Q: The target is SecB, a preprotein translocase subunit from Clostridium, and the binder is an 86-residue miniprotein.

Target sequence: MDLDKQPGISFDGIFLLTENFYRIPSMPDKLKIDINFSMVLNSSNDSFSNELTTNLVCFSEDNEKVLNFEFTFVGIFSVISEEKNMDIKHFMEHNSPAIIFPYIREHITNITQKAGINPILLPPVNILAMTKGIKNNIK

Starting binder: DDVDVVVDDVDDDGGYKKTVKRSAKFYIEDDDGNPSVVDIKMRLKRGDDRIEVNMFVRVTNFYSFSLLYLLILFLFFEFFEFLSRV

Co-folded model of the target and the binder:
Amino acid sequence: MDLDKQPGISFDGIFLLTENFYRIPSMPDKLKIDINFSMVLNSSNDSFSNELTTNLVCFSEDNEKVLNFEFTFVGIFSVISEEKNMDIKHFMEHNSPAIIFPYIREHITNITQKAGINPILLPPVNILAMTKGIKNNIK
Amino acid sequence: DDVDVVVDDVDDDGGYKKTVKRSAKFYIEDDDGNPSVVDIKMRLKRGDDRIEVNMFVRVTNFYSFSLLYLLILFLFFEFFEFLSRV
């Protein structure tokens, strides 16, 4: 009741727009992986749509495609209040993908498990040194 | 490896298209200590009613799907951080 300073945003729904999955029967041990995230946020009047496409492609050492997994979720949002002094478009740029991301994560988990690609759920926390070490040597 | 921000605002008809780019390279080790290279390129194009953001990632020498969840979480974190800078 006391939070009237935030813009009124409604998450109106989310749906899977596209889904393509392929893998070869016998996955090689060593892969090259391309991962693409593509976000298109459109606004019209008080309505926003976020089309977030995820693409995971794996190649063998010989550059043969051995797995392709591509899907698009579309999140639909609207503005409830007319508090226009805040940059609602900028606000939606951060919040709409944050709302969609858990759906993407669940979808990846679900499909890879069905495909017999079972990642171990133990987070290798020490592997985060890859990002911190690289960040210190980002040159 | 530094990220160069390129702002394309040569369109001066009162509406402009802003383009922001970032690139980064990271090194990771798998469970056996084998190095992998993660090459990340991101682009944002901002218009009046449309924002397009693309993140392309290439990883070599990847053979542990147990790391996929961490990689995905890390990449989303980089995606959100890129958005916060623009």
């Amino acid at each position: 009741m006391d939070l009237d300073k935030q813009p009124g945003i409604s998450f109106d729904g989310i749906f899977l727009l596209t889904e393509n999955f392929y893998r070869i029967p016998s996955m090689p041990d060593k892969l090259k992986i391309d991962i693409n995230f593509s976000m298109v946020l459109n606004s019209s009047n008080d309505s926003f749509s976020n089309e977030l496409t995820t693409n995971l492609v794996c190649f063998s050492e010989d550059n043969e495609k051995v797995l392709n997994f591509e899907f698009t979720f579309v999140g639909i949002f609207s503005v409830i209040s007319e508090e226009k002094n805040m940059d609602i478009k900028h606000f939606m740029e951060h919040n709409s993908p944050a709302i969609i991301f858990p759906y993407i994560r669940e979808h990846i988990t679900n499909i890879t498990q069905k495909a017999g690609i079972n990642p171990i759920l133990l987070p290798p926390v020490n592997i985060l040194a890859m990002t911190k070490g690289i960040k210190n040597n980002i040159k | 490896d530094d990220v160069d921000v390129v702002v394309d605002d040569v369109d001066d008809d009162g509406g402009y298209k802003k383009t922001v780019k970032r690139s980064a390279k990271f090194y990771i080790e798998d469970d056996d200590g084998n190095p992998s290279v993660v090459d990340i390129k991101m682009r944002l194009k901002r218009g009046d009613d449309r924002i397009e953001v693309n993140m392309f990632v290439r990883v070599t020498n990847f053979y542990s799907f147990s790391l996929l969840y961490l990689l995905i979480l890390f990449l989303f974190f980089e995606f959100f951080e890129f958005l916060s800078r623009v």

How does this design sit on the target?

A: Its fourth strand pairs with the target strand running from Ile33 to Ser43. The following loop lies by target Lys30 and Leu31, and the helix rests against hydrophobic target residues including Ile35, Phe37, Phe101 and Ile108. These structures, and every verdict on binding, come from computation rather than measurement. Each candidate is made from the best design so far, called the template.

Q: What comes of changing binder leucine 73 to aspartate and phenylalanine 74 to lysine?

A: The candidate is predicted to bind better and becomes the template. In the helix, Leu73 only grazes target Arg105, whereas Asp73 forms a salt bridge with it. Lys74 gives up the faint contacts of Phe74 with target Met130 and Thr131. The charge pairing is a plausible cause, though the two replacements are not separated.

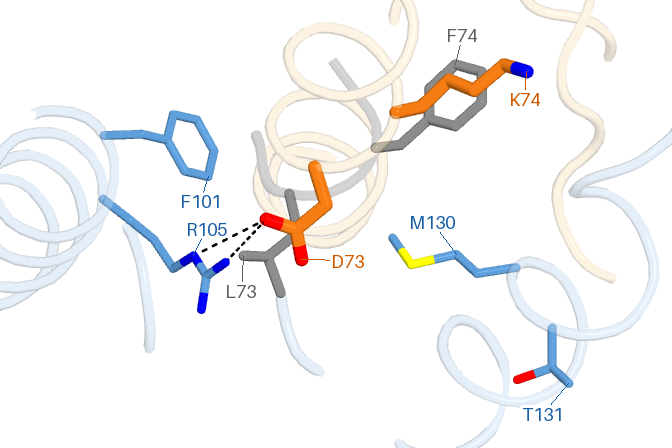
Leucine 73 to aspartate and phenylalanine 74 to lysine, with old side chains gray, new ones orange, and target Phe101, Arg105, Met130 and Thr131 blue. Only one of the repeated predictions is pictured each time, with dashes for its possible hydrogen bonds; the text counts only contacts that most of the models share.

Q: And leucine 67 to asparagine with leucine 68 to lysine?

A: Computed binding goes down, so the template stays. Helix position 67 has no lasting contact either way. Leu68 lies loosely among target Ile33, Ile35, Leu56 and Ile108, while Lys68 ends up near target Asn118. The binder shifts, and its Phe65 loses packing. That hydrophobic patch probably accommodates a charge poorly.

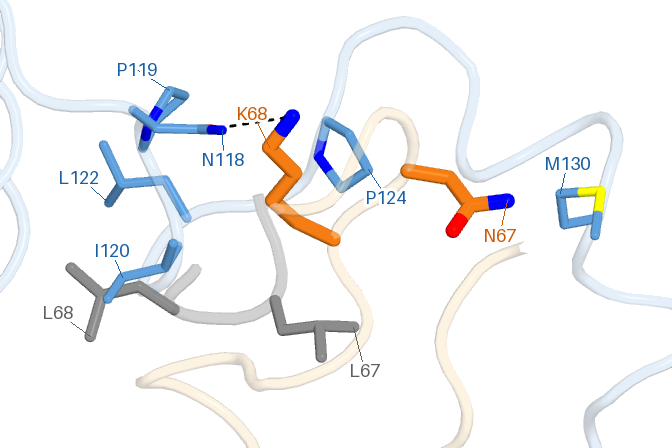
Leucine 67 to asparagine and leucine 68 to lysine near target Asn118, Pro119 and Ile120, with the old binder overlaid on the new pose.

Q: What about tyrosine 27 to valine, glutamate 29 to histidine and phenylalanine 80 to tyrosine?

A: Computed binding is about level, and the template is kept. Positions 27 and 29, in the binder's second strand, hardly engage the target. In the helix, Tyr80 trades packing against target Pro97, Ala98 and Phe101 for target His94, perhaps an even exchange.

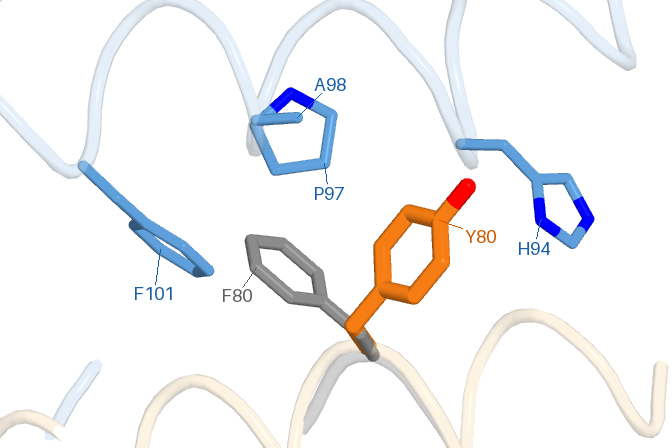
Phenylalanine 80 to tyrosine beside target His94, Pro97, Ala98 and Phe101.

Q: How do leucine 70 to arginine and leucine 71 to glutamine fare?

A: This candidate is far inferior by the score and is dropped. Leu70 rests on target Met130 and Leu71 on target Ile35, and neither polar replacement holds a contact. Binder Leu75 also comes off Ile35, suggesting that the helix loses an important hydrophobic hold on the target strand.

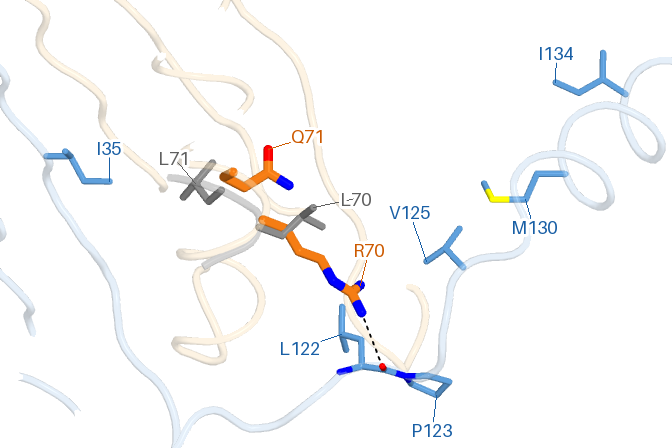
Leucine 70 to arginine and leucine 71 to glutamine, with target Ile35, Leu122 and Met130.

Q: Suppose the replacements are isoleucine 51 to threonine, methionine 55 to valine and leucine 70 to aspartate?

A: The result is predicted to bind worse and is set aside. Both strand positions keep their backbone hydrogen bonds, and Val55 still meets target Phe37. However, Thr51 loses the packing against target Glu93, and Asp70 that against target Met130. Thinner packing may be the cost, but no single replacement can be blamed.

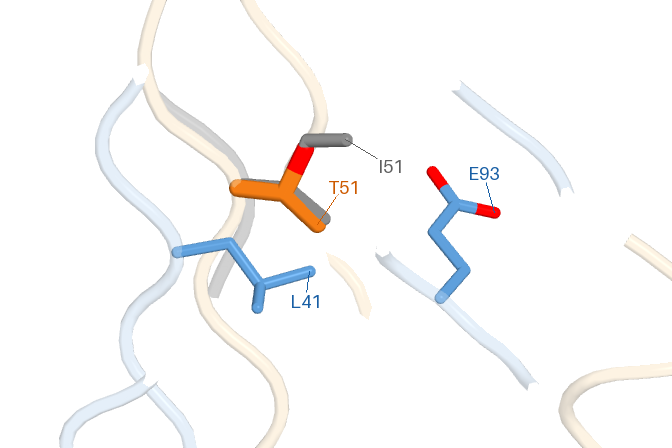
Isoleucine 51 to threonine next to target Leu41 and Glu93.

Q: What happens with leucine 75 to histidine and leucine 83 to lysine?

A: Computed binding goes down sharply, and the template stands. There, Leu75 sits against target Ile35 and Phe37, while Leu83 brushes target Met39, Glu93, His94 and Pro97. The candidate cannot be placed reliably, so its contacts are unknown. A polar histidine in the helix's hydrophobic face is one possible cause.

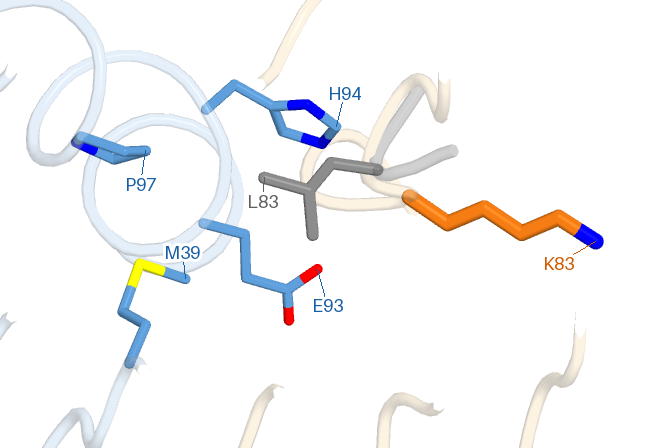
Leucine 83 to lysine near target Met39, Glu93, His94 and Pro97, with the candidate overlaid on the earlier pose.

Q: And phenylalanine 76 to valine with phenylalanine 80 to isoleucine?

A: It is predicted to bind about equally well, so the template is unchanged. Val76 keeps target Phe101 but no longer reaches Phe37 or Ile104, while binder Phe79 picks up Phe37, possibly compensating. Ile80 covers the same target residues as Phe80. Neither helix position appears to require an aromatic ring.

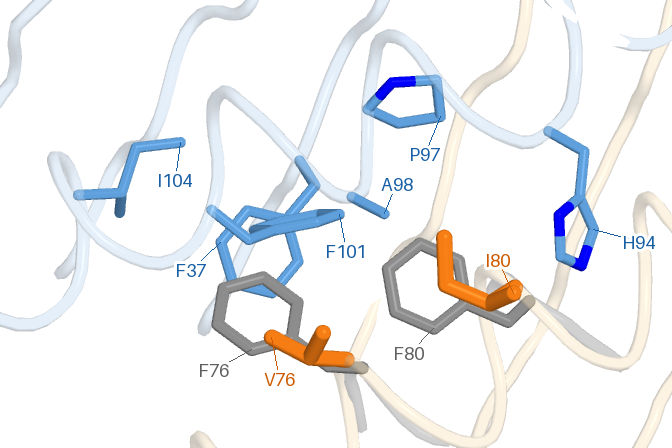
Phenylalanine 76 to valine and phenylalanine 80 to isoleucine among target Phe37, Pro97, Phe101 and Ile104.

Q: What do tyrosine 63 to valine and leucine 70 to proline do?

A: Computed binding goes up, making this the template. In the loop, Tyr63 leans on target Lys30, whereas Val63 makes a backbone hydrogen bond with target Leu31 and nestles against Ile33. Binder Phe62 and Phe65 gain packing too. Pro70 gives up target Met130, so that contact seems dispensable, and a better-seated loop may explain the gain.

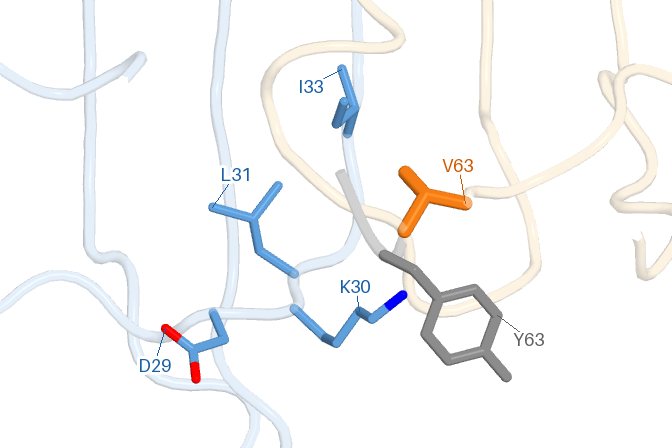
Tyrosine 63 to valine alongside target Asp29, Lys30, Leu31 and Ile33.

Q: How about isoleucine 51 to valine, leucine 68 to lysine and leucine 71 to valine?

A: That combination is inferior by the score and is not kept. Val51 holds target Leu41 but loses Glu93. Lys68 abandons the leucine's packing against target Ile35 and Leu56, and Val71 no longer reaches Ile35. Both helix replacements remove hydrophobic contact with the target's strands, which probably contributes.

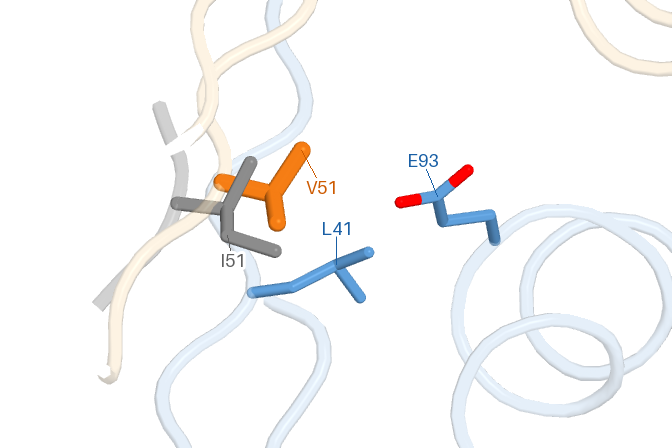
Isoleucine 51 to valine beside target Leu41 and Glu93.

Q: What follows from phenylalanine 56 to aspartate, phenylalanine 62 to proline and phenylalanine 65 to leucine?

A: The candidate is superior by the score, and all three enter the template. Phe56 only skims target Asn36, but Asp56 hydrogen-bonds to it, as binder Asn54 and the Met55 backbone now do. Pro62 retains target Lys30, Lys32 and Glu61, and Leu65 retains target Leu31 and Ile117, though each touches less than its predecessor. The new polar network may outweigh the lost packing.

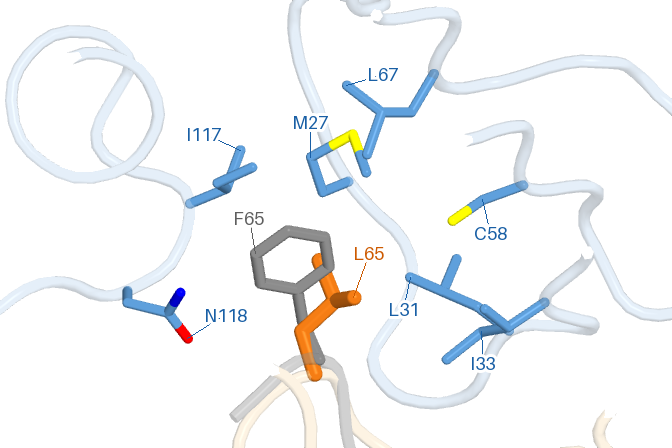
Phenylalanine 65 to leucine among target Met27, Leu31, Cys58 and Ile117.

Q: And glutamate 52 to glycine with leucine 68 to alanine?

A: This is predicted to bind far worse and is discarded. Strand position 52 has little target contact before or after, although glycine could loosen the strand. Ala68 loses the leucine's contact with target Leu56, the binder shifts, and its Tyr69 loses a hydrogen bond to target Thr112. Either replacement could contribute.

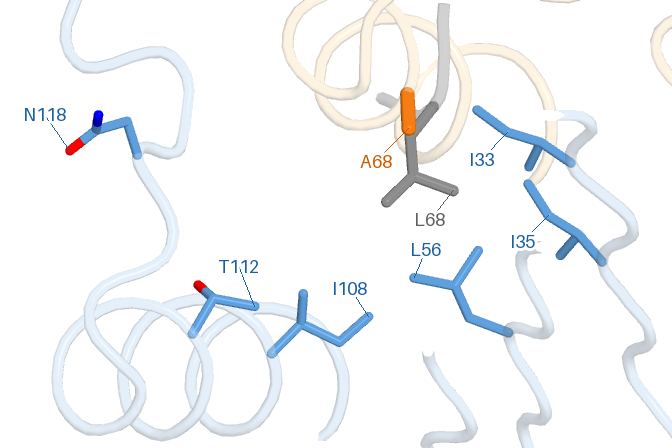
Leucine 68 to alanine, with target Ile33, Ile35, Leu56 and Ile108.

Q: What is the effect of valine 53 to serine and methionine 55 to tyrosine?

A: Computed binding goes down a long way, leaving the template as it is. Both strand residues keep their backbone pairing and packing, with target Met39 and Phe37 respectively. Yet binder Leu75, Phe79 and Phe80 lose target Phe37, Met39 and Pro97, in that order. The altered strand may disturb how the neighbouring helix settles.

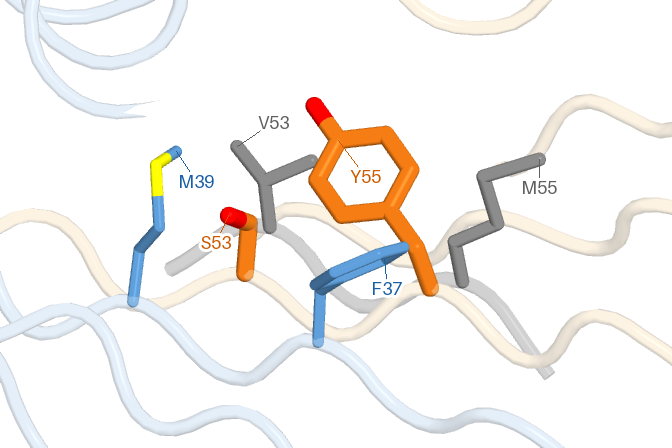
Valine 53 to serine and methionine 55 to tyrosine by target Phe37 and Met39.

Q: How does aspartate 48 to glutamate with valine 57 to methionine compare?

A: It is inferior by the score and goes no further. Glu48 loses a marginal loop contact with target Ser43. Met57 still pairs with and touches target Ile35, but binder Leu71 loses that residue and Met55 its packing against target Phe37. The longer side chain may crowd its neighbours.

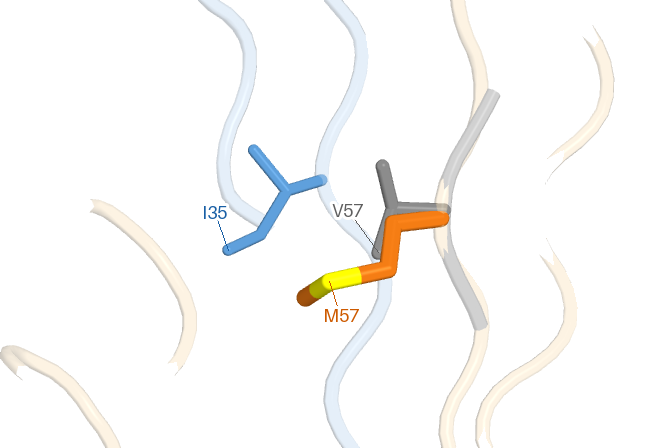
Valine 57 to methionine at target Ile35.

Q: What about aspartate 48 to serine with leucine 71 to phenylalanine?

A: The pair is predicted to bind worse, so neither is adopted. Ser48 grazes target Ser43 as the aspartate does, and Phe71 still lies against target Ile35. Binder Tyr69 loses target Asn118, but other contacts form. The contacts do not clearly explain this result.

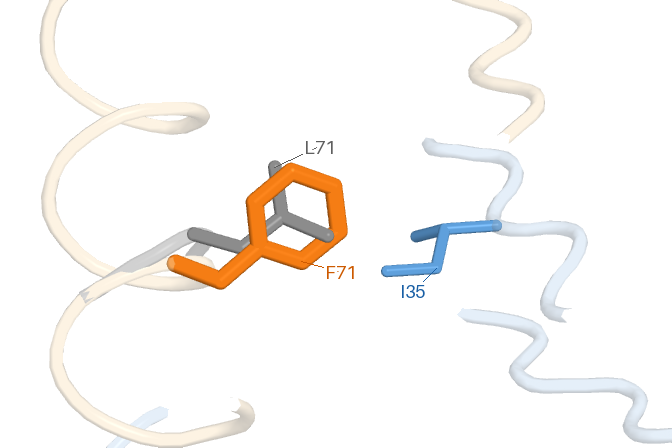
Leucine 71 to phenylalanine at target Ile35, with the old binder overlaid on the new pose.

Q: And valine 59 to proline with phenylalanine 80 to alanine?

A: Computed binding goes down, and the template holds. Pro59 still touches target Ile33 but loses the backbone hydrogen bond, consistent with proline lacking an amide hydrogen. Ala80 falls short of target Pro97, Ala98 and Phe101. Both losses could matter.

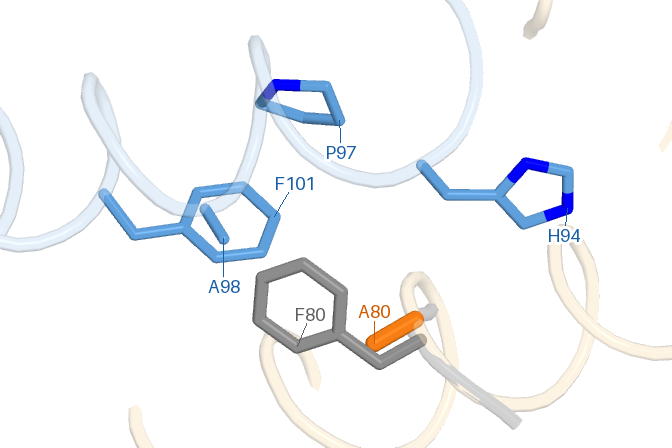
Phenylalanine 80 to alanine near target His94, Pro97, Ala98 and Phe101.

Q: Where do asparagine 34 to glutamate and methionine 55 to serine lead?

A: To a candidate far inferior by the score, which is not retained. Glu34, in the third strand, loses only a light touch on target Lys30. Ser55 preserves the backbone hydrogen bonds but not the packing against target Phe37, and binder Val57 and Leu71 stop packing against target Ile35. Strand pairing alone seems insufficient here.

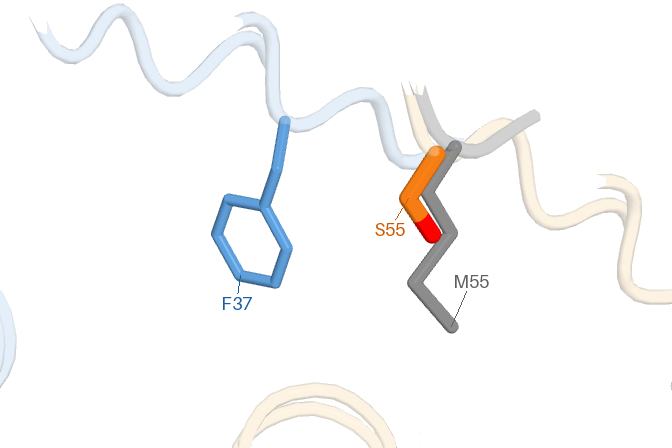
Methionine 55 to serine at target Phe37, with the old binder overlaid on the new pose.

Q: What of valine 57 to arginine, serine 66 to tyrosine and phenylalanine 80 to leucine?

A: This candidate is predicted to bind much worse and is left aside. Arg57 keeps the valine's contacts with target Ile35 and adds a hydrogen bond to the target Ile33 backbone. Tyr66 gains target Leu122, but Leu80 loses target Phe101, and binder Leu75 leaves target Phe37. A long, charged residue beside the hydrophobic strand face may cost more than the new contacts return.

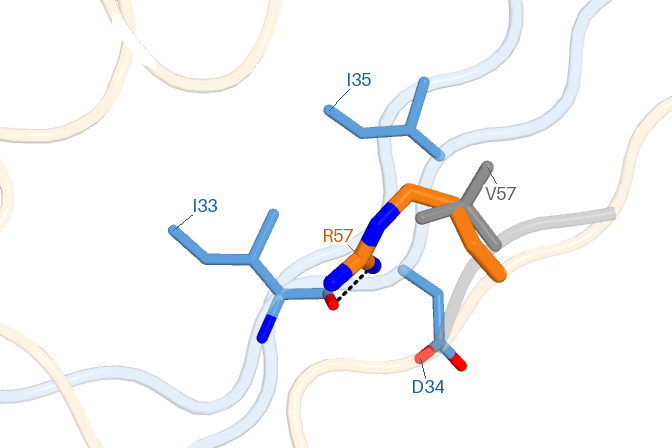
Valine 57 to arginine beside target Ile33, Asp34 and Ile35.

Q: Which design comes out best overall?

A: The template carrying Asp56, Pro62, Val63, Leu65, Pro70, Asp73 and Lys74. It is predicted to bind far better than the start, and its interface is modelled with confidence.

Final binder: DDVDVVVDDVDDDGGYKKTVKRSAKFYIEDDDGNPSVVDIKMRLKRGDDRIEVNMDVRVTNPVSLSLLYPLIDKLFFEFFEFLSRV

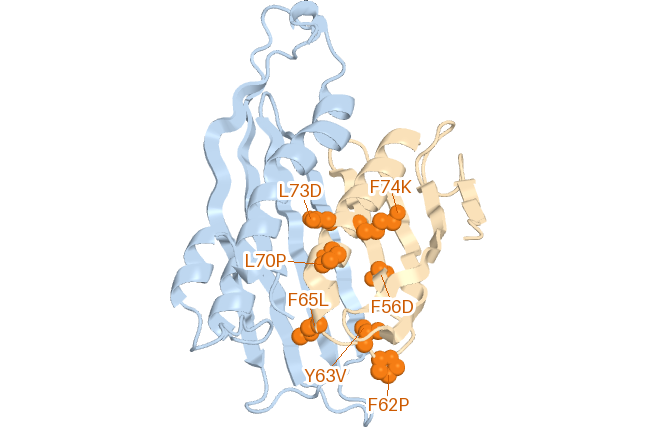
The whole final complex, with the target pale blue, the binder pale orange, and side chains that differ from the start as orange spheres.

Q: So what does this target want from a binder?

A: The predictions favor a strand whose positions 51, 53, 55, 57 and 59 pair with the backbones of target Leu41, Met39, Phe37, Ile35 and Ile33 while covering their side chains. Isoleucine at 51, methionine at 55 and compact valines at the others fit this role. In the helix, they favor leucines at 68, 71 and 75 against target Leu56, Ile35 and Phe37, and hydrophobic residues at 76 and 80 near target Phe101, where valine and isoleucine together serve about as well as phenylalanines.

Around that core, the favored designs offer Asp73 to target Arg105 and Asp56 to target Asn36, and seat Pro62, Val63 and Leu65 around target Leu31. Because replacements come in groups, these individual preferences remain inferences. The predictions argue against polar or charged residues in the hydrophobic face, very small side chains at 55, 68 or 80, extra bulk at 55, 57 or 71, and glycine or proline within the pairing strand.